Sequence changes in a nanobody against a PemK/MazF family toxin

The target is a type II toxin-antitoxin system PemK/MazF family toxin from Planctomycetota.

Target sequence: MPSTTTCKTGDVVLVRFPFTDLTTHKRRPVLVVSPNEFSARHGDIVIVPLTSRAQGREFQLDKWREAGLINPTWLKALIATVAESLVEKRLGSLHPKDEGKVASVLGTLIEAKFIG

Starting nanobody, numbered sequentially along the chain: QVQLVESGGGLVQPGGSLRLSCAASGSISSLDGVGWYRQAPGKQRELVAHISSSGRTYYADSVKGRFTISRDNAKNTVYLQMNSLKPEDTAVYYCNELLEVDDDDETKYVSSEDSWGQGTQVTVSS

Folding the sequences together gives this model.
């Protein structure tokens, strides 16, 4: 039996989740952006999907190889909460030099007055 | 977890040949694919070739026509036959599992940073 994969903030993981096609469960790489405390309390994680299709330059990871990716990779401007049980495998971790890219994505999605 | 172990590296002269082996602790037919990578000193690790469970292959432009990837399911081993070796092929060579993913309806591959082995050194020197 595969064991439950424990995720940490900044992990890059594979999930089975139909972000755009509700009839299929395809595996996709995503970045965990939720605090560890959130997943410990709720059994969920908040994620930003990754893609090899070009987005804005401020979304492009500089250190995508260290995250387990084999192509140049961008953060998608999308955020979701998914059950941690949907995580299939850990690929790697976001490099600290790319943390500003995550802030850029979240800044396009969440109005500043709703952030404490 | 299926573990992959590299072997077969060595010292050869330019124009020489080597065959690298990537031996699995379990069935390679259950893996989506296996990739060979290399990392020269001071360079980033790069994908050299891969082979899927269905036998489809890919080669980087720098090695196309000189390297051949193959697999032997009975021996649970993936091979990289390297011919016409050049000094720029000098690197540590690694194999790793490729995991099939969807990227906006295109099939792509990823691998885990948690599963890199020790690699096998290939040195091509005059």
């Amino acid at each position: 039996m595969p064991s439950t994969t424990t995720c940490k903030t900044g992990d890059v993981v594979l999930v089975r989740f139909p972000f755009t096609d509700l009839t299929t469960h395809k595996r996709r790489p995503v970045l965990v952006v939720s605090p560890n405390e959130f997943s410990a309390r709720h059994g969920d994680i908040v994620i930003v999907p990754l893609t090899s299709r070009a987005q804005g330059r401020e979304f492009q990871l500089d250190k995508w190889r260290e995250a387990g990716l084999i192509n140049p990779t961008w953060l998608k401007a999308l955020i979701a909460t998914v059950a941690e049980s949907l995580v299939e495998k850990r690929l790697g971790s976001l490099h600290p030099k790319d943390e500003g890219k995550v802030a850029s994505v979240l800044g396009t999605l969440i109005e500043a007055k709703f952030i404490g | 977890q299926v573990q992959l172990v590299e072997s077969g590296g060595g010292l050869v002269q330019p124009g020489g040949s080597l065959r690298l082996s990537c031996a699995a602790s379990g069935s390679i037919s259950s893996l989506d694919g296996v990739g060979w990578y290399r990392q020269a000193p001071g360079k980033q690790r790069e994908l050299v070739a891969h082979i899927s469970s269905s036998g489809r292959t890919y080669y980087a432009d720098s090695v196309k026509g000189r390297f051949t990837i193959s697999r032997d399911n009975a021996k649970n081993t993936v091979y990289l036959q390297m011919n016409s070796l050049k000094p720029e092929d000098t690197a540590v060579y690694y194999c790793n599992e490729l995991l099939e993913v969807d990227d906006d309806d295109e099939t792509k591959y990823v691998s885990s940073e948690d599963s890199w082995g020790q690699g096998t050194q290939v040195t091509v020197s005059s």

All structures and outcomes here are computed predictions, untested by experiment.

1. The starting binder is the first parent sequence. This mutant changes Y to D at position 109 and D to W at 114. Y109 grazes target I70 and N71, and D114 forms a salt bridge with target R90. Is the mutant predicted to attach better? Result: No, far less well. It has no reliable pose, so contacts cannot explain the loss.

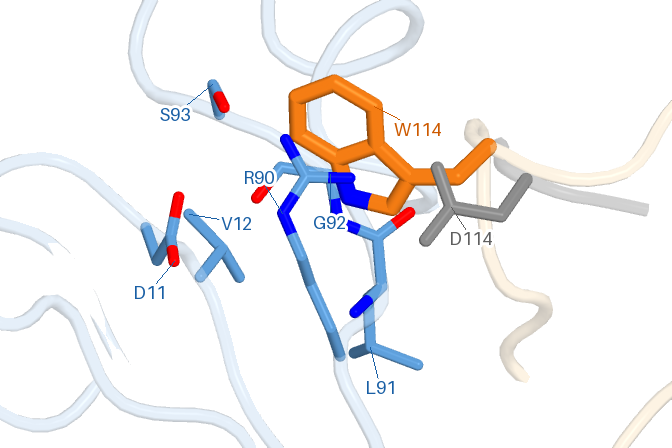
D to W at 114 near target R90 to S93, overlaid on the parent's pose, with the old side chain gray, the new orange and target residues blue. Here and below, any dashes link polar atoms that lie close in one sampled model; the description keeps to bonds found in a majority of the models.

2. The changes are E to K at position 100, D to H at 103 and E to L at 113. E100's backbone hydrogen-bonds to target R27, D103 to target T51 and S52, and E113 contacts target E66, G68, L91 and G92. Is predicted binding less or more avid? Result: Much less avid. No dependable pose emerges, but removing acids may weaken attraction to this arginine- and lysine-rich surface.

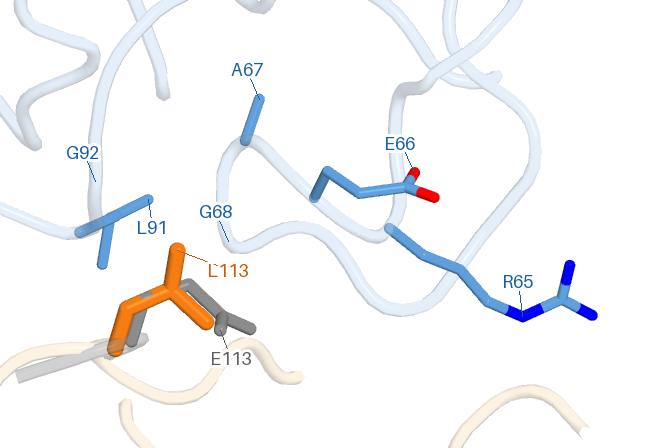
E to L at 113, with target E66, G68, L91 and G92.

3. S to Q at position 111 accompanies D to Y at 114. S111 shares a backbone hydrogen bond with target G68, and D114 pairs with target R90. What is the verdict? Result: Favourable; predicted binding rises, and this becomes the parent sequence. Q111 keeps the bond and rests against G68, while Y114 covers target R90, L91 and G92 and hydrogen-bonds to S93. The ring's broad contact may outweigh the lost salt bridge.

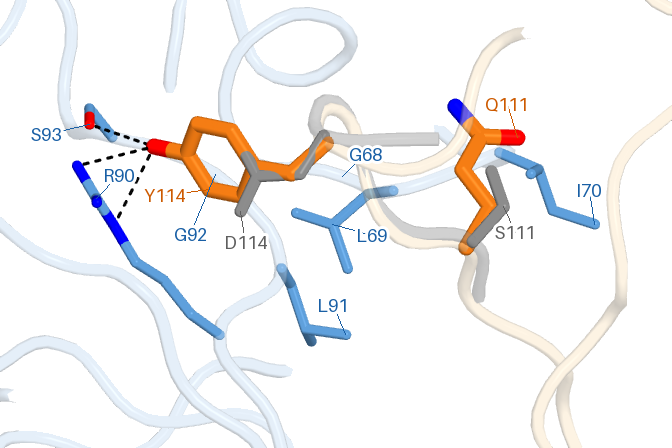
D to Y at 114 and S to Q at 111, with target G68 and R90 to S93.

4. This mutant changes L to I at position 99, D to N at 102 and D to E at 104. L99 touches target L14 and K89, D102 contacts target K26, R27 and R28, and D104 pairs with target R28, R53 and K76. Does the modelled association weaken or strengthen? Result: It weakens. I99 loses L14, N102 loses its R28 salt bridge, and E104 bridges only to K76. Reduced charge pairing plausibly contributes.

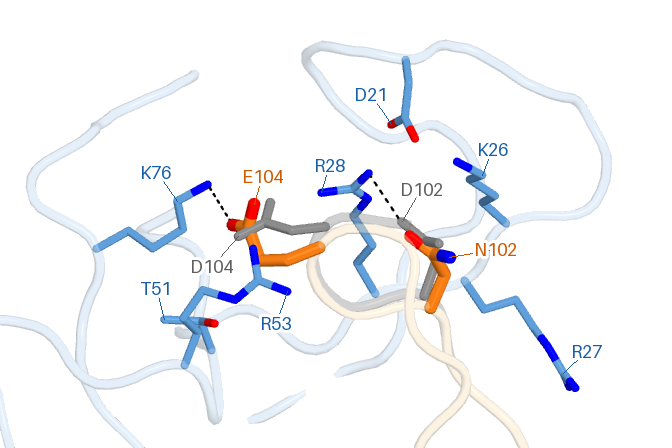
D to E at 104 and D to N at 102, with target K26, R28, R53 and K76.

5. L to F at position 99 comes with Q to S at 111. L99 lies against target L14 and K89, and Q111 against target G68. Is this predicted to be a poorer binder? Result: No, a better one, and it becomes the parent sequence. F99 keeps the same neighbours, perhaps filling the space more fully. S111 adds a hydrogen bond to G68's backbone, and binder Y37 gains contact with target I70.

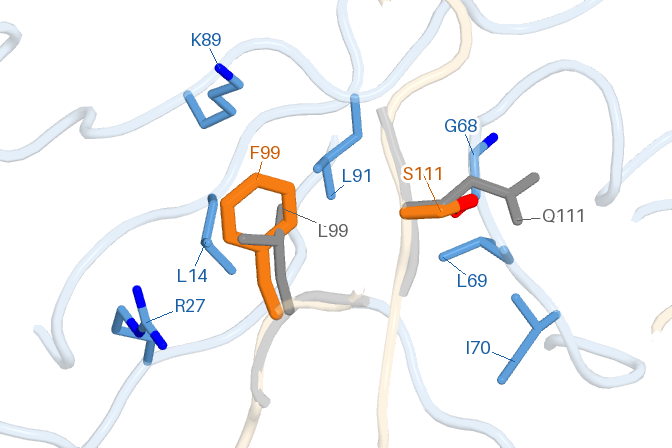
L to F at 99 and Q to S at 111, with target L14, G68 and K89.

6. The changes are F to E at position 99 and D to Y at 104. F99 touches target L14 and K89, while D104 pairs with target R28 and K76 and contacts R53. Are they favourable for predicted binding? Result: No, strongly unfavourable. E99 gains salt bridges to target R27 and K89, while Y104 loses the aspartate's bridges and leans on target T51 and K76. The new charge pairs apparently cannot replace the ring at 99, the acid at 104, or both.

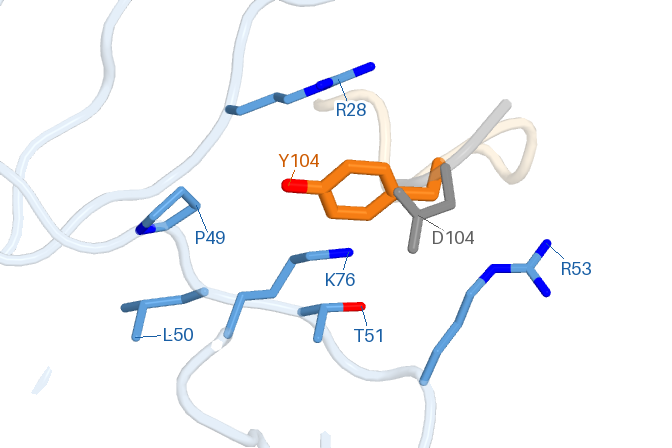
D to Y at 104, with target R28, T51, R53 and K76.

7. V to I at position 101 accompanies K to L at 108. V101 sits against target R27 and P29, and K108 hydrogen-bonds to target S52. Is the mutant expected to attach better? Result: No, less well. I101 keeps the same partners, but L108's side chain cannot hydrogen-bond, and binder D104 loses its bridge to target K76. These polar losses may explain the decline.

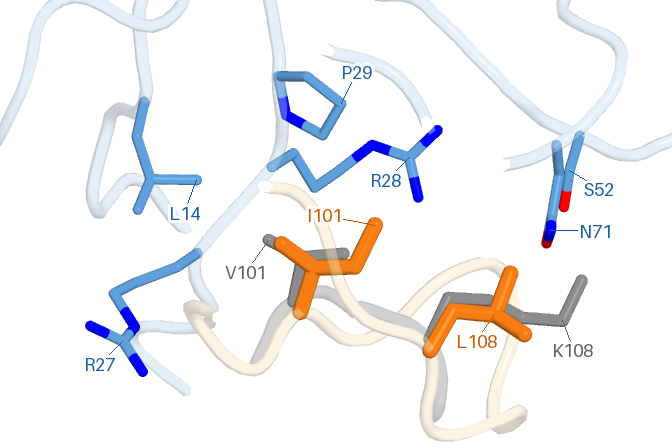
V to I at 101 and K to L at 108, with target R27, P29 and S52.

8. This mutant changes F to Y at position 99 and Y to R at 109. F99 contacts target L14 and K89, while Y109 only brushes target I70. Is predicted binding less or more avid? Result: Far less avid. With no trustworthy pose, the cause is uncertain, though added positive charge may suit this basic surface poorly.

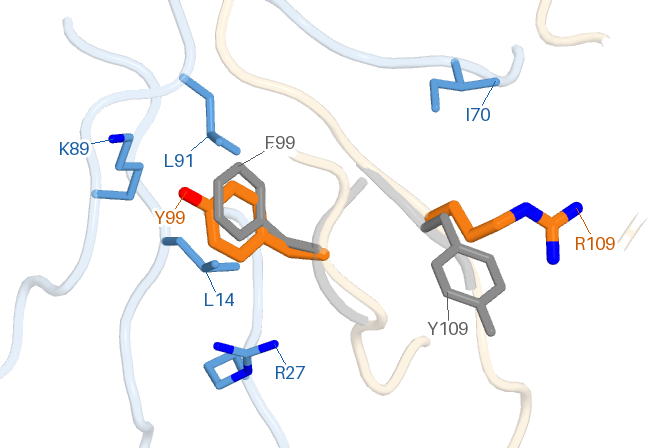
F to Y at 99 and Y to R at 109, with target L14, I70 and K89.

9. The changes are D to E at position 104, S to Q at 111 and E to I at 113. D104 contacts target R28, R53 and K76, S111 bonds to target G68, and E113 meets target E66, L91 and G92. What is the verdict? Result: Favourable; predicted binding rises, and this becomes the parent sequence. E104 bridges to R53 and K76, Q111 holds the backbone bond, and I113 keeps the old contacts. Removing an acid beside E66 may ease repulsion, although no change is isolated.

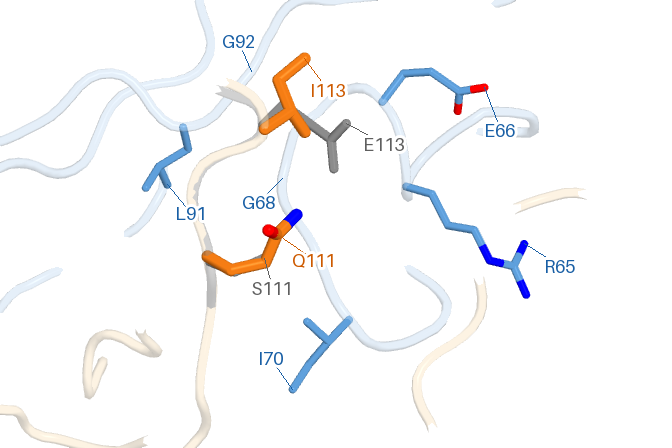
E to I at 113 and S to Q at 111, with target E66, G68, L91 and G92.

10. F to Y at position 99 joins E to D at 104 and Y to F at 109. F99 touches target L14 and K89, E104 pairs with target R53 and K76, and Y109 skims target I70. Does the modelled association weaken or strengthen? Result: It weakens. Y99 adds a hydrogen bond to K89, D104 bridges to target R28 and K76, and binder D105 loses its bridge to target K26. These mixed shifts offer no clear explanation.

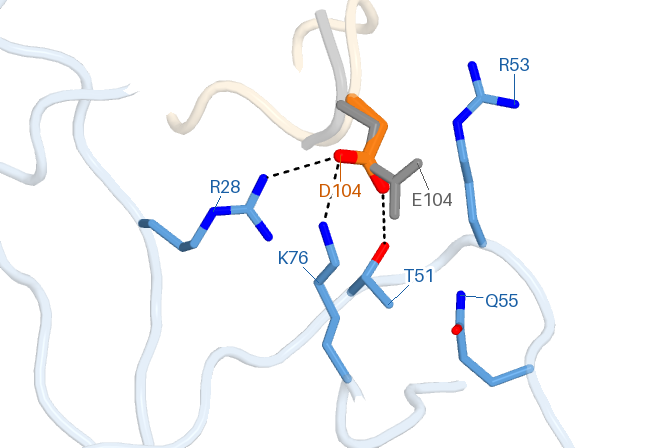
E to D at 104, with target R28, T51, R53 and K76.

11. This mutant changes E to D at position 100, E to I at 104 and Y to G at 114. E100's backbone bonds to target R27, E104 pairs with target R53 and K76, and Y114 covers target R90 to G92. Is it predicted to be a poorer binder? Result: Yes, far poorer. D100 keeps its bond, I104 touches target P49, K76 and L78, and G114 makes no lasting contact. Losing both salt bridges and ring packing is probably costly.

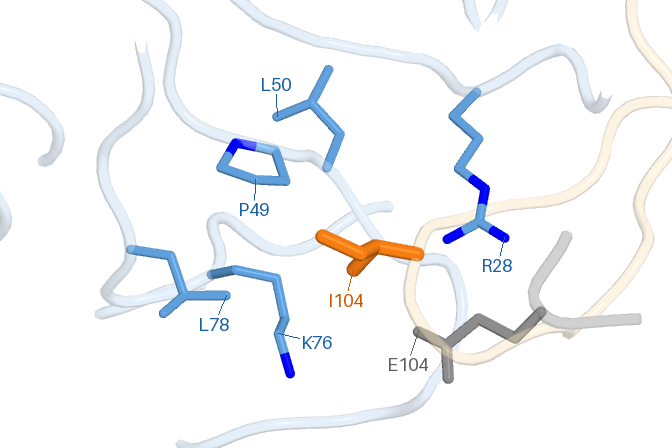
E to I at 104 near target P49, K76 and L78, with the parent overlaid on the mutant's pose.

12. E to D at position 104 accompanies Y to G at 114. E104 bridges to target R53 and K76, and Y114 lies across target R90 to G92. Are the changes favourable for predicted binding? Result: No, strongly unfavourable. D104 pairs with target R28 and K76, binder D102 loses its R28 bridge, and G114 makes only a backbone bond to L91. Mutant 10 also carries D104 and suffers less, which suggests that the missing ring matters.

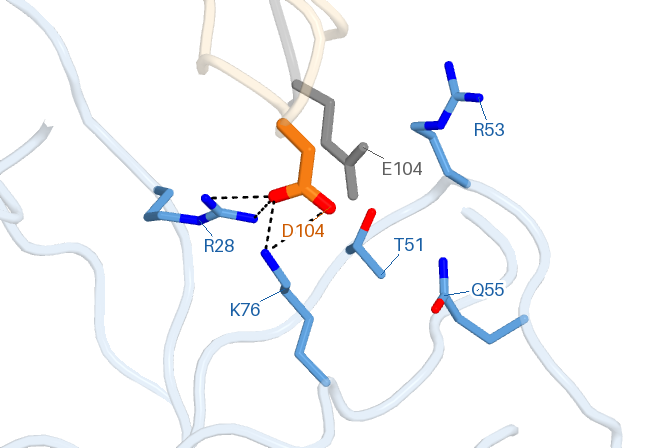
E to D at 104, with target R28, R53 and K76.

13. The changes are F to I at position 99, D to R at 103 and Y to D at 114. F99 touches target L14 and K89, D103 hydrogen-bonds to target T51 and S52, and Y114 covers target R90 to G92. Is the mutant expected to attach better? Result: No, far less well. Although D114 pairs with R90, R103 merely grazes S52, the pose shifts, and binder V101 leaves target R27 and P29. A long, positive arginine probably fits poorly where the short acid sat.

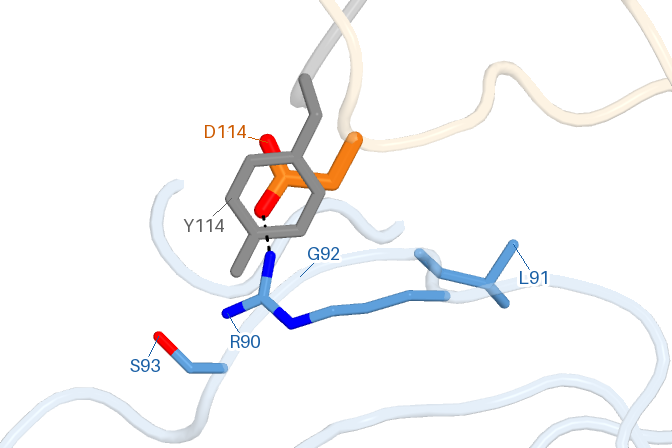
Y to D at 114, with target R90 to S93.

14. D to P at position 102 comes with Y to F at 114. D102 touches target K26, shares a backbone bond with R27 and pairs with R28; Y114 rests on target R90 to G92. Is predicted binding less or more avid? Result: Much less avid. F114 preserves the packing, but P102 hardly reaches R27. Proline lacks both a charge and a backbone NH, making it the likelier cause.

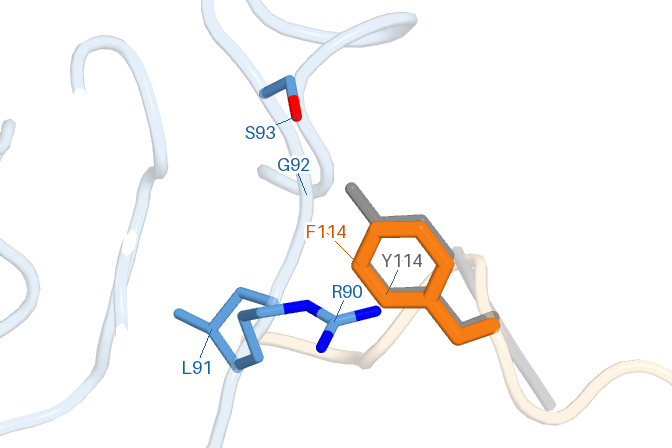
Y to F at 114, with target R90 to S93.

15. This mutant changes D to F at position 102, Y to G at 109 and S to T at 112. D102 engages target K26 to R28, Y109 brushes target I70, and S112 hydrogen-bonds to the backbone of target R90. What is the verdict? Result: Unfavourable; predicted binding falls sharply. There is no reliable pose to inspect, but the missing acid or a loop loosened by glycine could contribute.

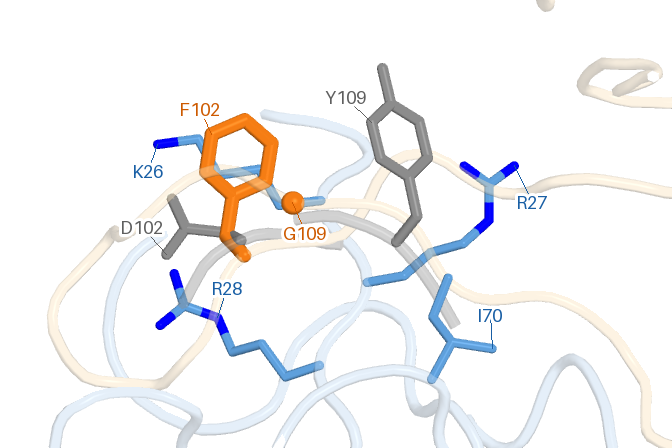
D to F at 102 and Y to G at 109, with target K26, R27, R28 and I70.

16. D to E at position 103 accompanies Y to F at 114. D103 bonds to target T51 and S52, and Y114 covers target R90 to G92. Does the modelled association weaken or strengthen? Result: It weakens greatly. F114 packs as before, but E103 keeps only some of the old contacts, and binder D102, E104 and D105 lose bridges to target R28, K76 and K26, respectively. The longer acid may displace the loop, though a role for tyrosine's missing hydroxyl cannot be excluded.

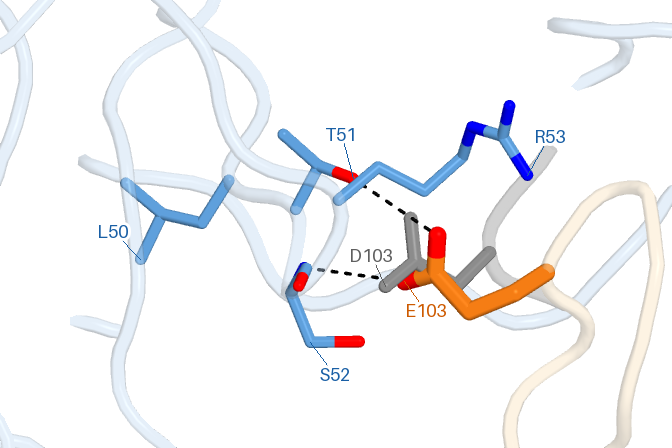
D to E at 103, with target T51, S52 and R53.

17. The changes are Y to S at position 109 and Y to V at 114. Y109 grazes target I70, and Y114 lies along target R90 to G92. Is this predicted to be a poorer binder? Result: Yes, far poorer. No convincing pose emerges, but valine may be too small to replace the ring at 114, and Y109 may help shape the loop.

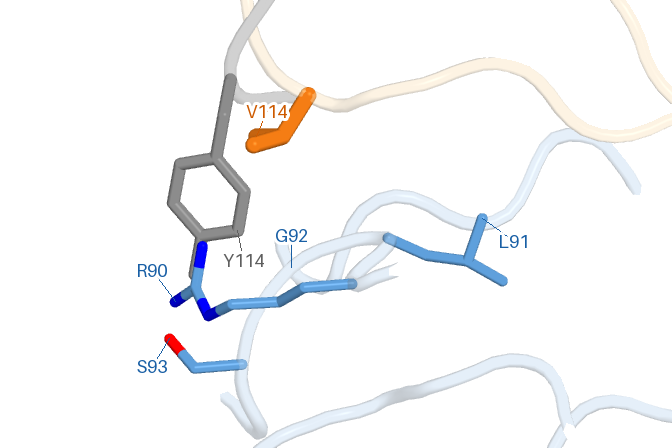
Y to V at 114, with target R90 to S93.

The best design is mutant 9, which differs from the start by F99, E104, Q111, I113 and Y114. It is predicted to bind far better than the starting nanobody, with moderate confidence in its modelled interface.

Final sequence: QVQLVESGGGLVQPGGSLRLSCAASGSISSLDGVGWYRQAPGKQRELVAHISSSGRTYYADSVKGRFTISRDNAKNTVYLQMNSLKPEDTAVYYCNELFEVDDEDETKYVQSIYSWGQGTQVTVSS

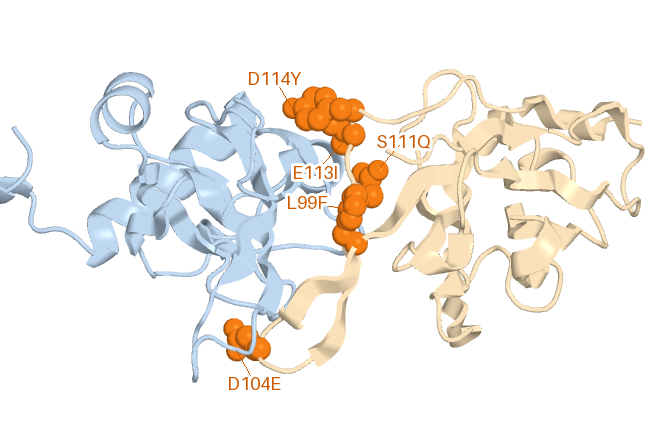
The final complex, with the target pale blue, the binder pale orange and side chains that differ from the start as orange spheres.

The predictions favour a binder whose third hypervariable loop, CDR3, meets the target's basic patch with an acidic stretch. Binder D102 pairs with target R28, E104 with target R53 and K76, and D105 with target K26, while the short D103 hydrogen-bonds to target T51 and S52. Around this stretch they favour nonpolar and aromatic packing: binder F99 against target L14 and K89, V101 against target R27 and P29, I113 beside target E66, and Y114 across target R90 to G92. Binder position 111 bonds through its backbone, and both serine and glutamine appear in improved mutants.

Because every mutant combines changes, these individual preferences remain inferences. The predictions argue against removing acids from binder positions 102 to 104, lengthening D103, adding positive charge to the loop, or trading the ring at 114 for a small side chain. They also suggest keeping binder K108, which bonds to target S52, and Y109, since every mutant replacing that tyrosine fares worse despite its slight contact with the target.